Q: What is the target?

A: Bacterial holo-[acyl-carrier-protein] synthase, which attaches a phosphopantetheine arm to acyl carrier protein. The site is mostly helical, with a stretch of loop, and mixes hydrophobic and charged side chains.

Q: Here is the target sequence: MIDGLGIDLVKINRIKDIIEKWDKKFTTKLFTLQEIKYCSRHKIPYLHFASTFAAKEALIKAHGRGNLRFKEIELIRENTGKPFIKLHGNALQIMNKKNINNISVSLTHDGDYSVAVVVLET

And the starting 66-residue minibinder: QPPPSEEDEDEEFIRPYRQVRRRFRREFRRRGGTVDPRRLMRRVLRKFAKETADPEEVEMLEALLQ

A model of the two together, with the target as the first chain:
């Protein structure tokens, strides 16, 4: 049963400009260490930071309430490039209380933009 | 008041980000979509900036929201 659906569109150059100006001051506020390590390994890290931000926003929109912390929503990208979301702390407890049994995420990018879609299922 | 932890400092940035977006959506709906959304966002951000003591946080929010 679909509990919620969220989509977020992120302009990659917006994320690029912020990271160029604030670097770690910005990235450590929104991203886990593992997310930073993954994104930073790429020749174009800003694309991956933008996708990660979009995934977190999409999940928060799918939930529909402002009680989730960005760093408790972790986007994991495996060797095959199949993303999934791991929840920590209060975000995990909130989803368990709602009986969310599955979180689906899909990512894409084209040109200047990155897009994430998240579905929450009971 | 105890000093904030690193996790509390990160939450201090995210909560305002969400609050500003929520205020913007409410104000945009109230005006029936007849306003320039960029001007409205700057107005909302300016009002929010008066409420916070951290100018670097406000600058980051402005960049992230526009």
């Amino acid at each position: 049963m679909i509990d919620g659906l969220g989509i977020d569109l992120v302009k990659i150059n917006r994320i690029k400009d912020i990271i160029e100006k604030w670097d770690k001051k910005f990235t450590t506020k929104l991203f886990t260490l593992q997310e930073i390590k993954y994104c930073s390994r790429h020749k174009i890290p800003y694309l991956h930071f933008a996708s990660t931000f979009a995934a977190k926003e999409a999940l928060i929109k799918a939930h529909g309430r402002g009680n989730l912390r960005f760093k408790e929503i972790e986007l994991i990208r495996e060797n095959t490039g199949k993303p999934f979301i791991k929840l920590h702390g209060n975000a995990l407890q909130i989803m368990n209380k709602k009986n969310i049994n599955n979180i689906s995420v899909s990512l894409t990018h084209d040109g200047d933009y990155s897009v994430a879609v998240v579905v929450l299922e009971t | 008041q105890p000093p904030p932890s690193e996790e509390d400092e990160d939450e201090e940035f995210i909560r305002p980000y969400r609050q500003v977006r929520r205020r913007f959506r409410r104000e945009f709906r109230r005006r029936g979509g007849t306003v320039d959304p960029r001007r409205l966002m700057r107005r909302v951000l300016r009002k929010f900036a008066k409420e916070t003591a951290d100018p670097e946080e406000v600058e980051m929010l402005e960049a992230l929201l526009q």

What are the answers based on?

A: The structures and the effects of mutations are all computed, not measured. Each variant is compared with the parent sequence, the best design so far. The starting binder has no reliable placement on the target. Residues are the binder's unless I call them the target's.

Q: I'm tempted to drop I14V with R18H. Would I miss a better binder?

A: Yes, predicted binding improves, and this becomes the parent sequence. The binder now settles into place. On helix 1, V14 rests against target F70, while H18 contacts target I60 and G66 and hydrogen-bonds to the backbone of target L68. A compact histidine may suit that loop better than a long arginine, though neither mutation is tested alone.

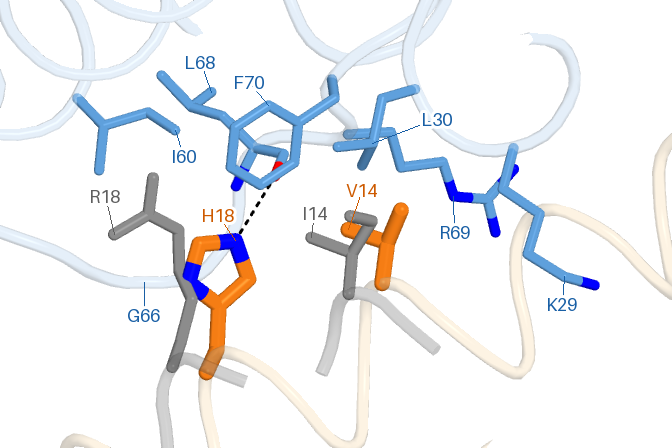
R18H and I14V near target I60, G66, L68 and F70, with old side chains gray, new ones orange and target residues blue. Only one of the repeated predictions is pictured each time, with dashes for its possible hydrogen bonds; the text follows the consensus of the predictions, so the two can differ.

Q: Should I order D10I, R21E, E56I and E59G together? Is binding better or worse?

A: Far worse in the prediction, with no dependable pose. In the parent sequence, D10, R21, E56 and E59 form salt bridges with target K71, E57, K25 and K21, respectively. Removing or reversing all those complementary charges probably explains the fall.

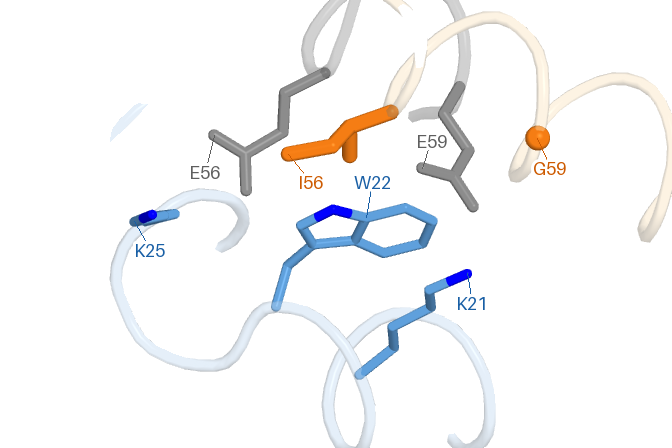
E56I and E59G, laid onto the parent's pose, beside target K21, W22 and K25.

Q: I'm thinking about E7P with F13D. Worth it?

A: Probably not; binding is predicted to fall and the placement becomes uncertain. E7 has no lasting contact, but F13, on helix 1, lies against target K29 and L30. Aspartate cannot supply that nonpolar surface, and proline may also disturb the helix.

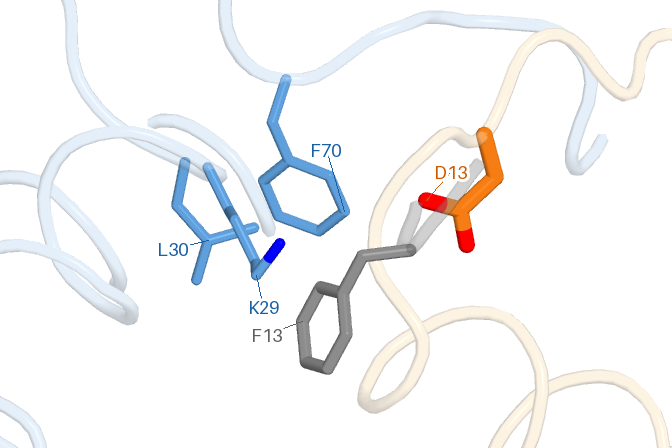
F13D, laid onto the parent's pose, with target K29, L30 and F70.

Q: True or false: F13Y with R22L changes binding very little.

A: False; predicted binding deteriorates, and no clear pose remains. R22 only grazes target G66, while tyrosine adds a hydroxyl to the ring beside target K29 and L30. That hydroxyl may fit poorly, but either mutation could be responsible.

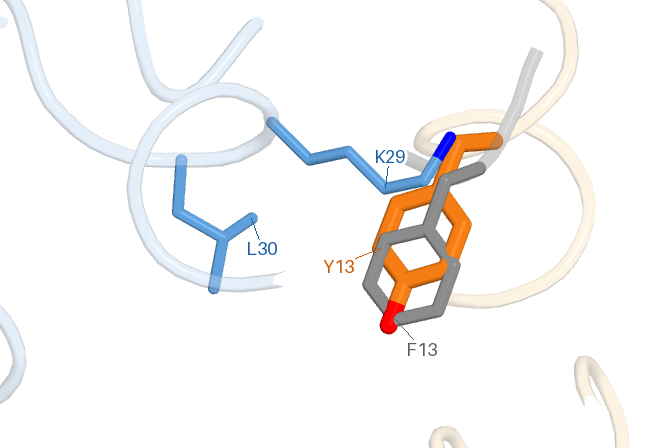
F13Y beside target K29 and L30.

Q: Would skipping the variant with D8E, D10N, R21K and E57D mean missing a better binder?

A: Yes, it is predicted to bind better, and all four carry forward. On helix 3, the shorter D57 gains a salt bridge with target K29, while binder K21 preserves the one with target E57. N10 gives up aspartate's bridge to target K71, which E6 takes over. Position 8 stays uninvolved. The added charge pairing may account for the gain.

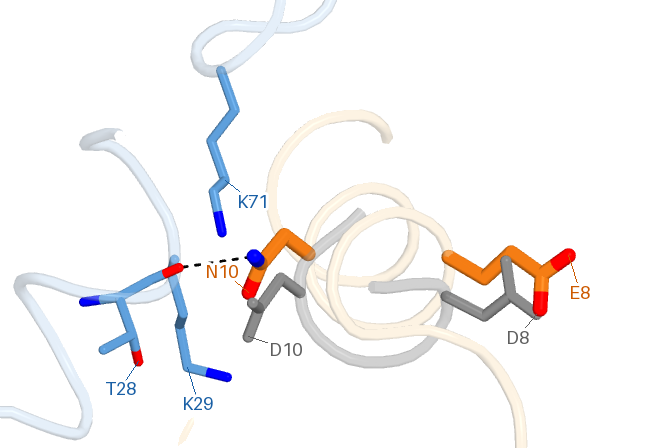
D10N and D8E with target T28, K29 and K71.

Q: I'm deciding whether to order P16A with D54V. Better or worse?

A: Better, by prediction, so this is the new parent sequence. Neither position holds a target contact before or after. Elsewhere, N10 gains a hydrogen bond to target K29, while E6, F13 and E56 lose contacts with target K71, L30 and W22, respectively. Replacing proline might steady helix 1, but the contacts don't explain the gain.

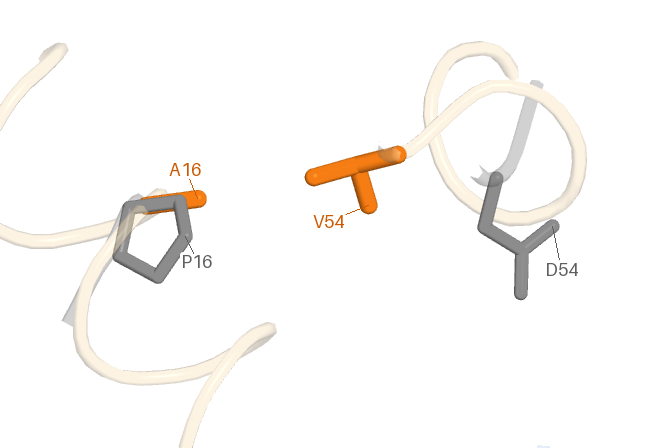
D54V and P16A, with no target residue near enough to draw.

Q: How about Q19R with Q66V? Worth it?

A: Probably, yes. A gain is predicted, and both join the parent sequence. Position 19 stays off the interface, and position 66 still just brushes target R14. The benefit may be indirect, through helix 3: E56 now lies against target W22 and hydrogen-bonds to it, and the A63 backbone hydrogen-bonds to target R14, although M60 leaves target K25.

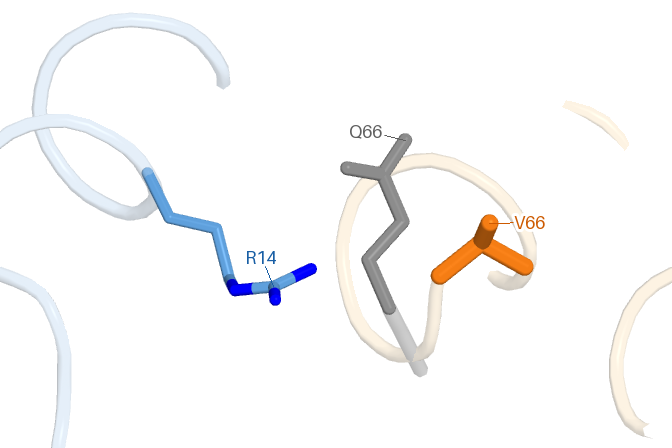
Q66V near target R14.

Q: True or false: Q1N with R26E makes little difference.

A: True, predicted binding is about the same, and the parent sequence stays. Neither position engages the target before or after, which may be why even a charge reversal is tolerated.

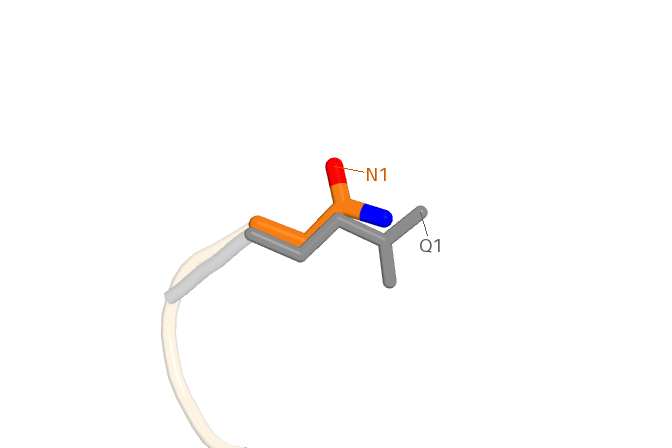
Q1N, with no target residue close enough to show.

Q: If I drop P4L with A53L, do I lose a better binder?

A: No, it is expected to bind about the same and isn't kept. Like the loop residues they replace, the leucines find no steady partner. Elsewhere, M60 regains target K25, while L64 loses its backbone hydrogen bond to target R14.

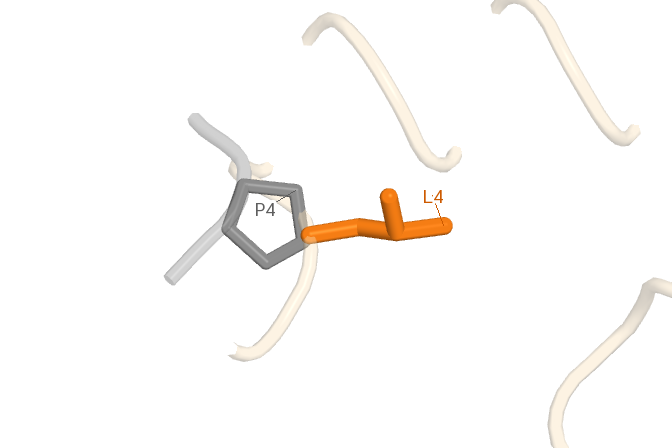
P4L, with no target residue within drawing range.

Q: Before I order N10V with H18G, does it bind better or worse?

A: Worse; predicted binding drops. Binder V10 still touches target K29 but lacks asparagine's hydrogen bonds to that lysine and the backbone of target T28. Glycine gives up H18's contacts, and V14 leaves target F70. A new hydrogen bond from R22 to the backbone of target G66 apparently cannot compensate.

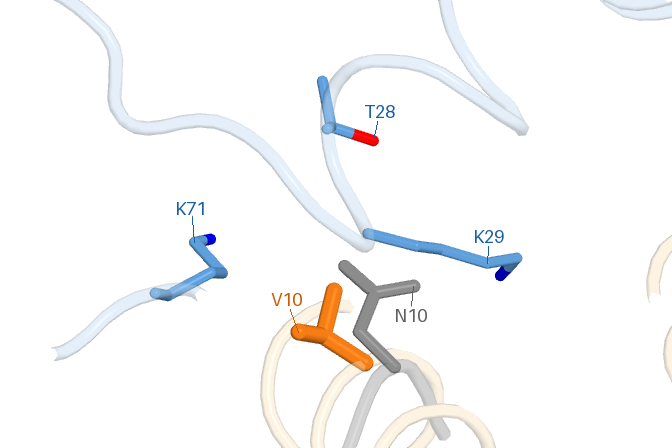
N10V with target T28, K29 and K71.

Q: Is E9Q with V66L worth trying?

A: Not for binding; little change is expected, so the parent sequence stands. Q9 loses a glancing contact with target K29, and L66 skims target R14 as valine does. Both positions look peripheral.

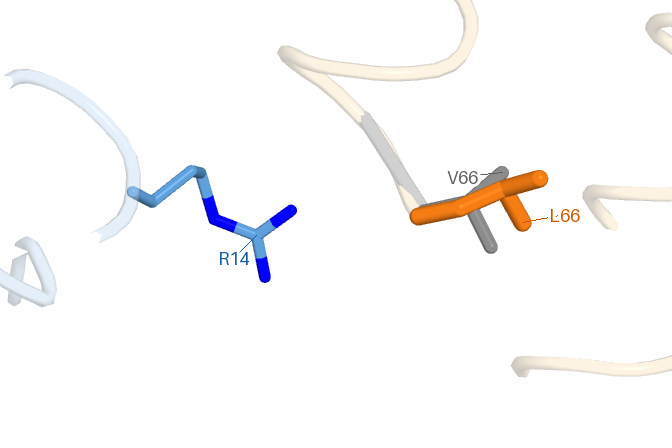
V66L beside target R14.

Q: True or false: Y17V with L64Y hardly alters binding.

A: False; predicted binding deteriorates sharply, leaving no reliable pose. In the parent sequence, Y17 lies against target F53, E57 and F70 and hydrogen-bonds to that glutamate, while L64 nestles among target I18, F26 and F53. Valine lacks both ring and hydroxyl, and tyrosine may crowd leucine's space.

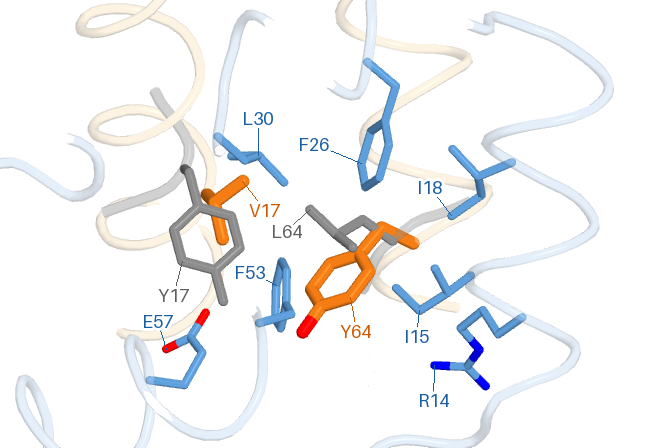
L64Y and Y17V among target I18, F26, F53 and E57.

Q: I'm inclined to leave out F13M with E56Q. Would that be a loss?

A: No, drop it; computed binding declines steeply. M13 keeps the contact with target K29, but Q56 loses both the salt bridge to target K25 and the hydrogen bond and packing with target W22. Glutamine is about glutamate's size, which suggests that the charge matters, though M13 may contribute.

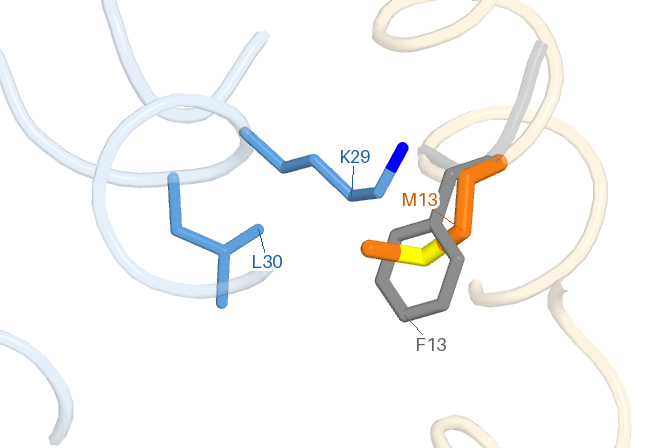
F13M next to target K29 and L30.

Q: I might order H18S with L64I. Better or worse than the parent sequence?

A: Much worse, as modelled. I64 retains leucine's contacts, whereas S18 loses histidine's hold on target I60, G66 and L68. The bridge from D57 to target K29 also goes. Serine, like glycine, seems too small to reach the loop, although isoleucine's branching could carry its own cost.

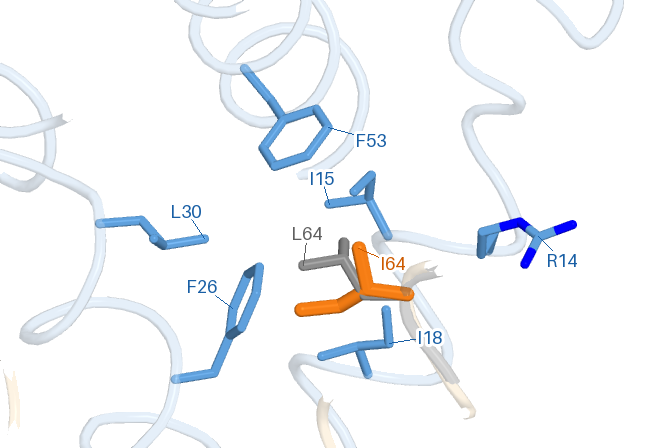
L64I with target R14, I18, F26 and F53.

Q: I'm considering E9D, H18L, M60V and L64V together. Worth it?

A: Probably not; a large fall is predicted, with no settled placement. E9 is marginal, but leucine cannot make H18's side-chain hydrogen bond. In the parent sequence, M60 rests on target W22, F26 and K29, a helical turn from L64. Shorter valines at both positions probably leave that hydrophobic patch underfilled.

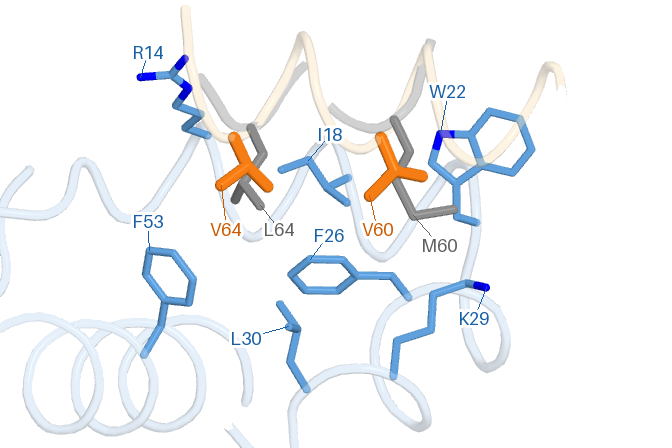
L64V and M60V near target I18, W22, F26 and F53.

Q: True or false: F13Y with L65I leaves binding much as it is.

A: False; predicted binding is far weaker. Y13 still meets target K29, and I65 still grazes target R14. D57 gains a salt bridge to target K25, but N10 and E56 lose hydrogen bonds to target T28 and W22, respectively, and Y17 leaves target F53. Both variants containing F13Y do worse, yet the contacts at the mutated positions don't explain a drop this large.

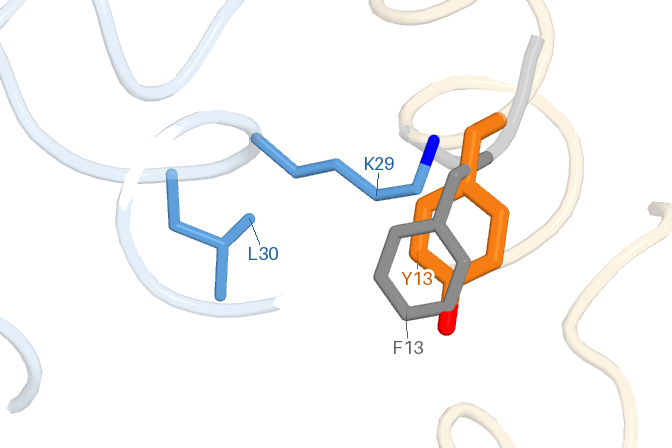
F13Y alongside target K29 and L30.

Q: Would cutting F13D with M60W from the panel cost me a better binder?

A: No; predicted binding falls heavily, and the pose becomes unreliable. Aspartate again removes the ring lying against target K29. Rigid, bulky tryptophan may also fit poorly where flexible methionine meets target W22, F26 and K29.

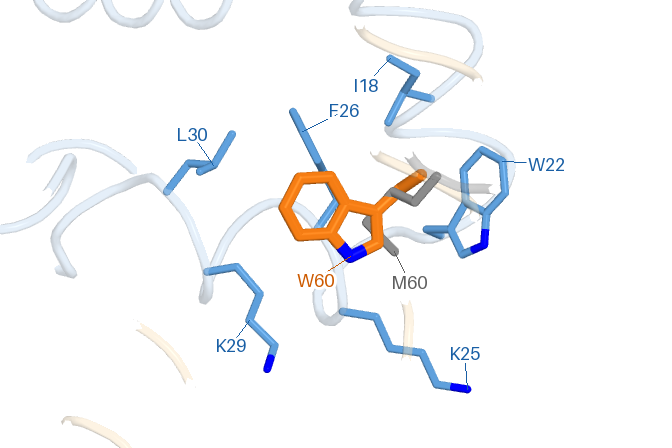
M60W among target W22, K25, F26 and K29.

Q: If I order E6Q, K21R, E59R and L65P together, should I expect better or worse binding?

A: Far worse, according to the prediction. R59 still touches target W22 but turns a salt bridge with target K21 into a meeting of positive charges. R21 loses the bridge to target E57, though arginine makes it in an earlier parent sequence, and Q6 stays peripheral. P65 gains packing with target V10, R14, I15 and F53, yet V14, H18 and D57 lose contacts with target F70, G66 and K29, respectively. Repulsion and a proline in helix 3 may outweigh the new packing.

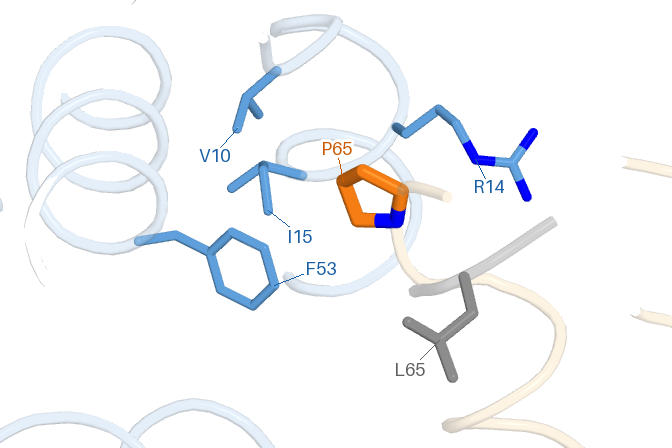
L65P with target V10, R14, I15 and F53, the old binder laid onto the new pose.

Q: What about F13E with E56L? Worth it?

A: Probably not; binding is predicted to fall a long way, with no trustworthy pose. Leucine cannot reproduce E56's salt bridge to target K25 or hydrogen bond to target W22. Glutamate at 13 might seem a partner for target K29, but it sacrifices a ring that probably rests on the lysine's nonpolar stem.

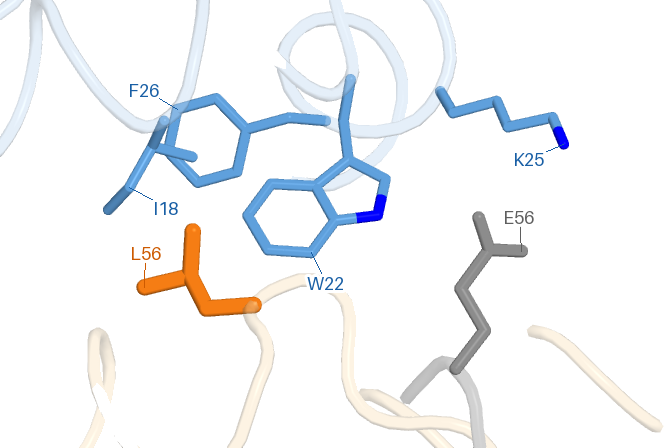
E56L, laid onto the parent's pose, near target W22 and K25.

Q: Which design comes out best overall?

A: The parent sequence carrying D8E, D10N, I14V, P16A, R18H, Q19R, R21K, D54V, E57D and Q66V. It is predicted to bind far better than the start, with a confidently modelled interface: QPPPSEEEENEEFVRAYHRVKRRFRREFRRRGGTVDPRRLMRRVLRKFAKETAVPEDVEMLEALLV

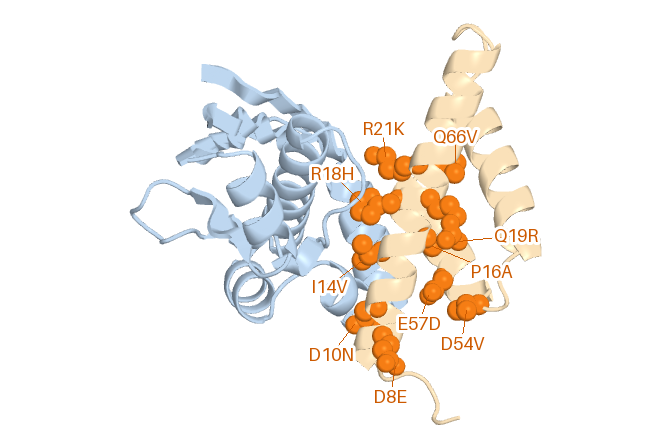
The whole final complex, with the target pale blue, the binder pale orange and side chains that differ from the start as orange spheres.

Q: So what does this target want from a binder?

A: The predictions favor hydrophobic packing edged by complementary charges, though mutations come in groups, so individual roles are inferred. On helix 1, they favor phenylalanine at 13 against target K29, a small hydrophobic residue at 14 against target F70, tyrosine at 17 spanning target F53, E57 and F70, and histidine at 18 reaching the backbone of target L68. N10 supplies hydrogen bonds to target T28 and K29, acidic E11 pairs with target R69, and a lysine at 21 pairs with target E57.

On helix 3, they favor acids at 56, 57 and 59, facing target K25, K29 and K21. Nonpolar M60, A63 and L64 cover the patch formed by target I18, W22, F26 and F53, while the backbone at 63 and 64 hydrogen-bonds to target R14.

They disfavor variants that replace F13, Y17 or H18, remove the negative charge at 56 or 59, or reshape M60 or L64. Positions such as 1, 4, 26 and 53 appear tolerant. Even conservative mutations deserve a check across the whole interface, because distant contacts can shift with them.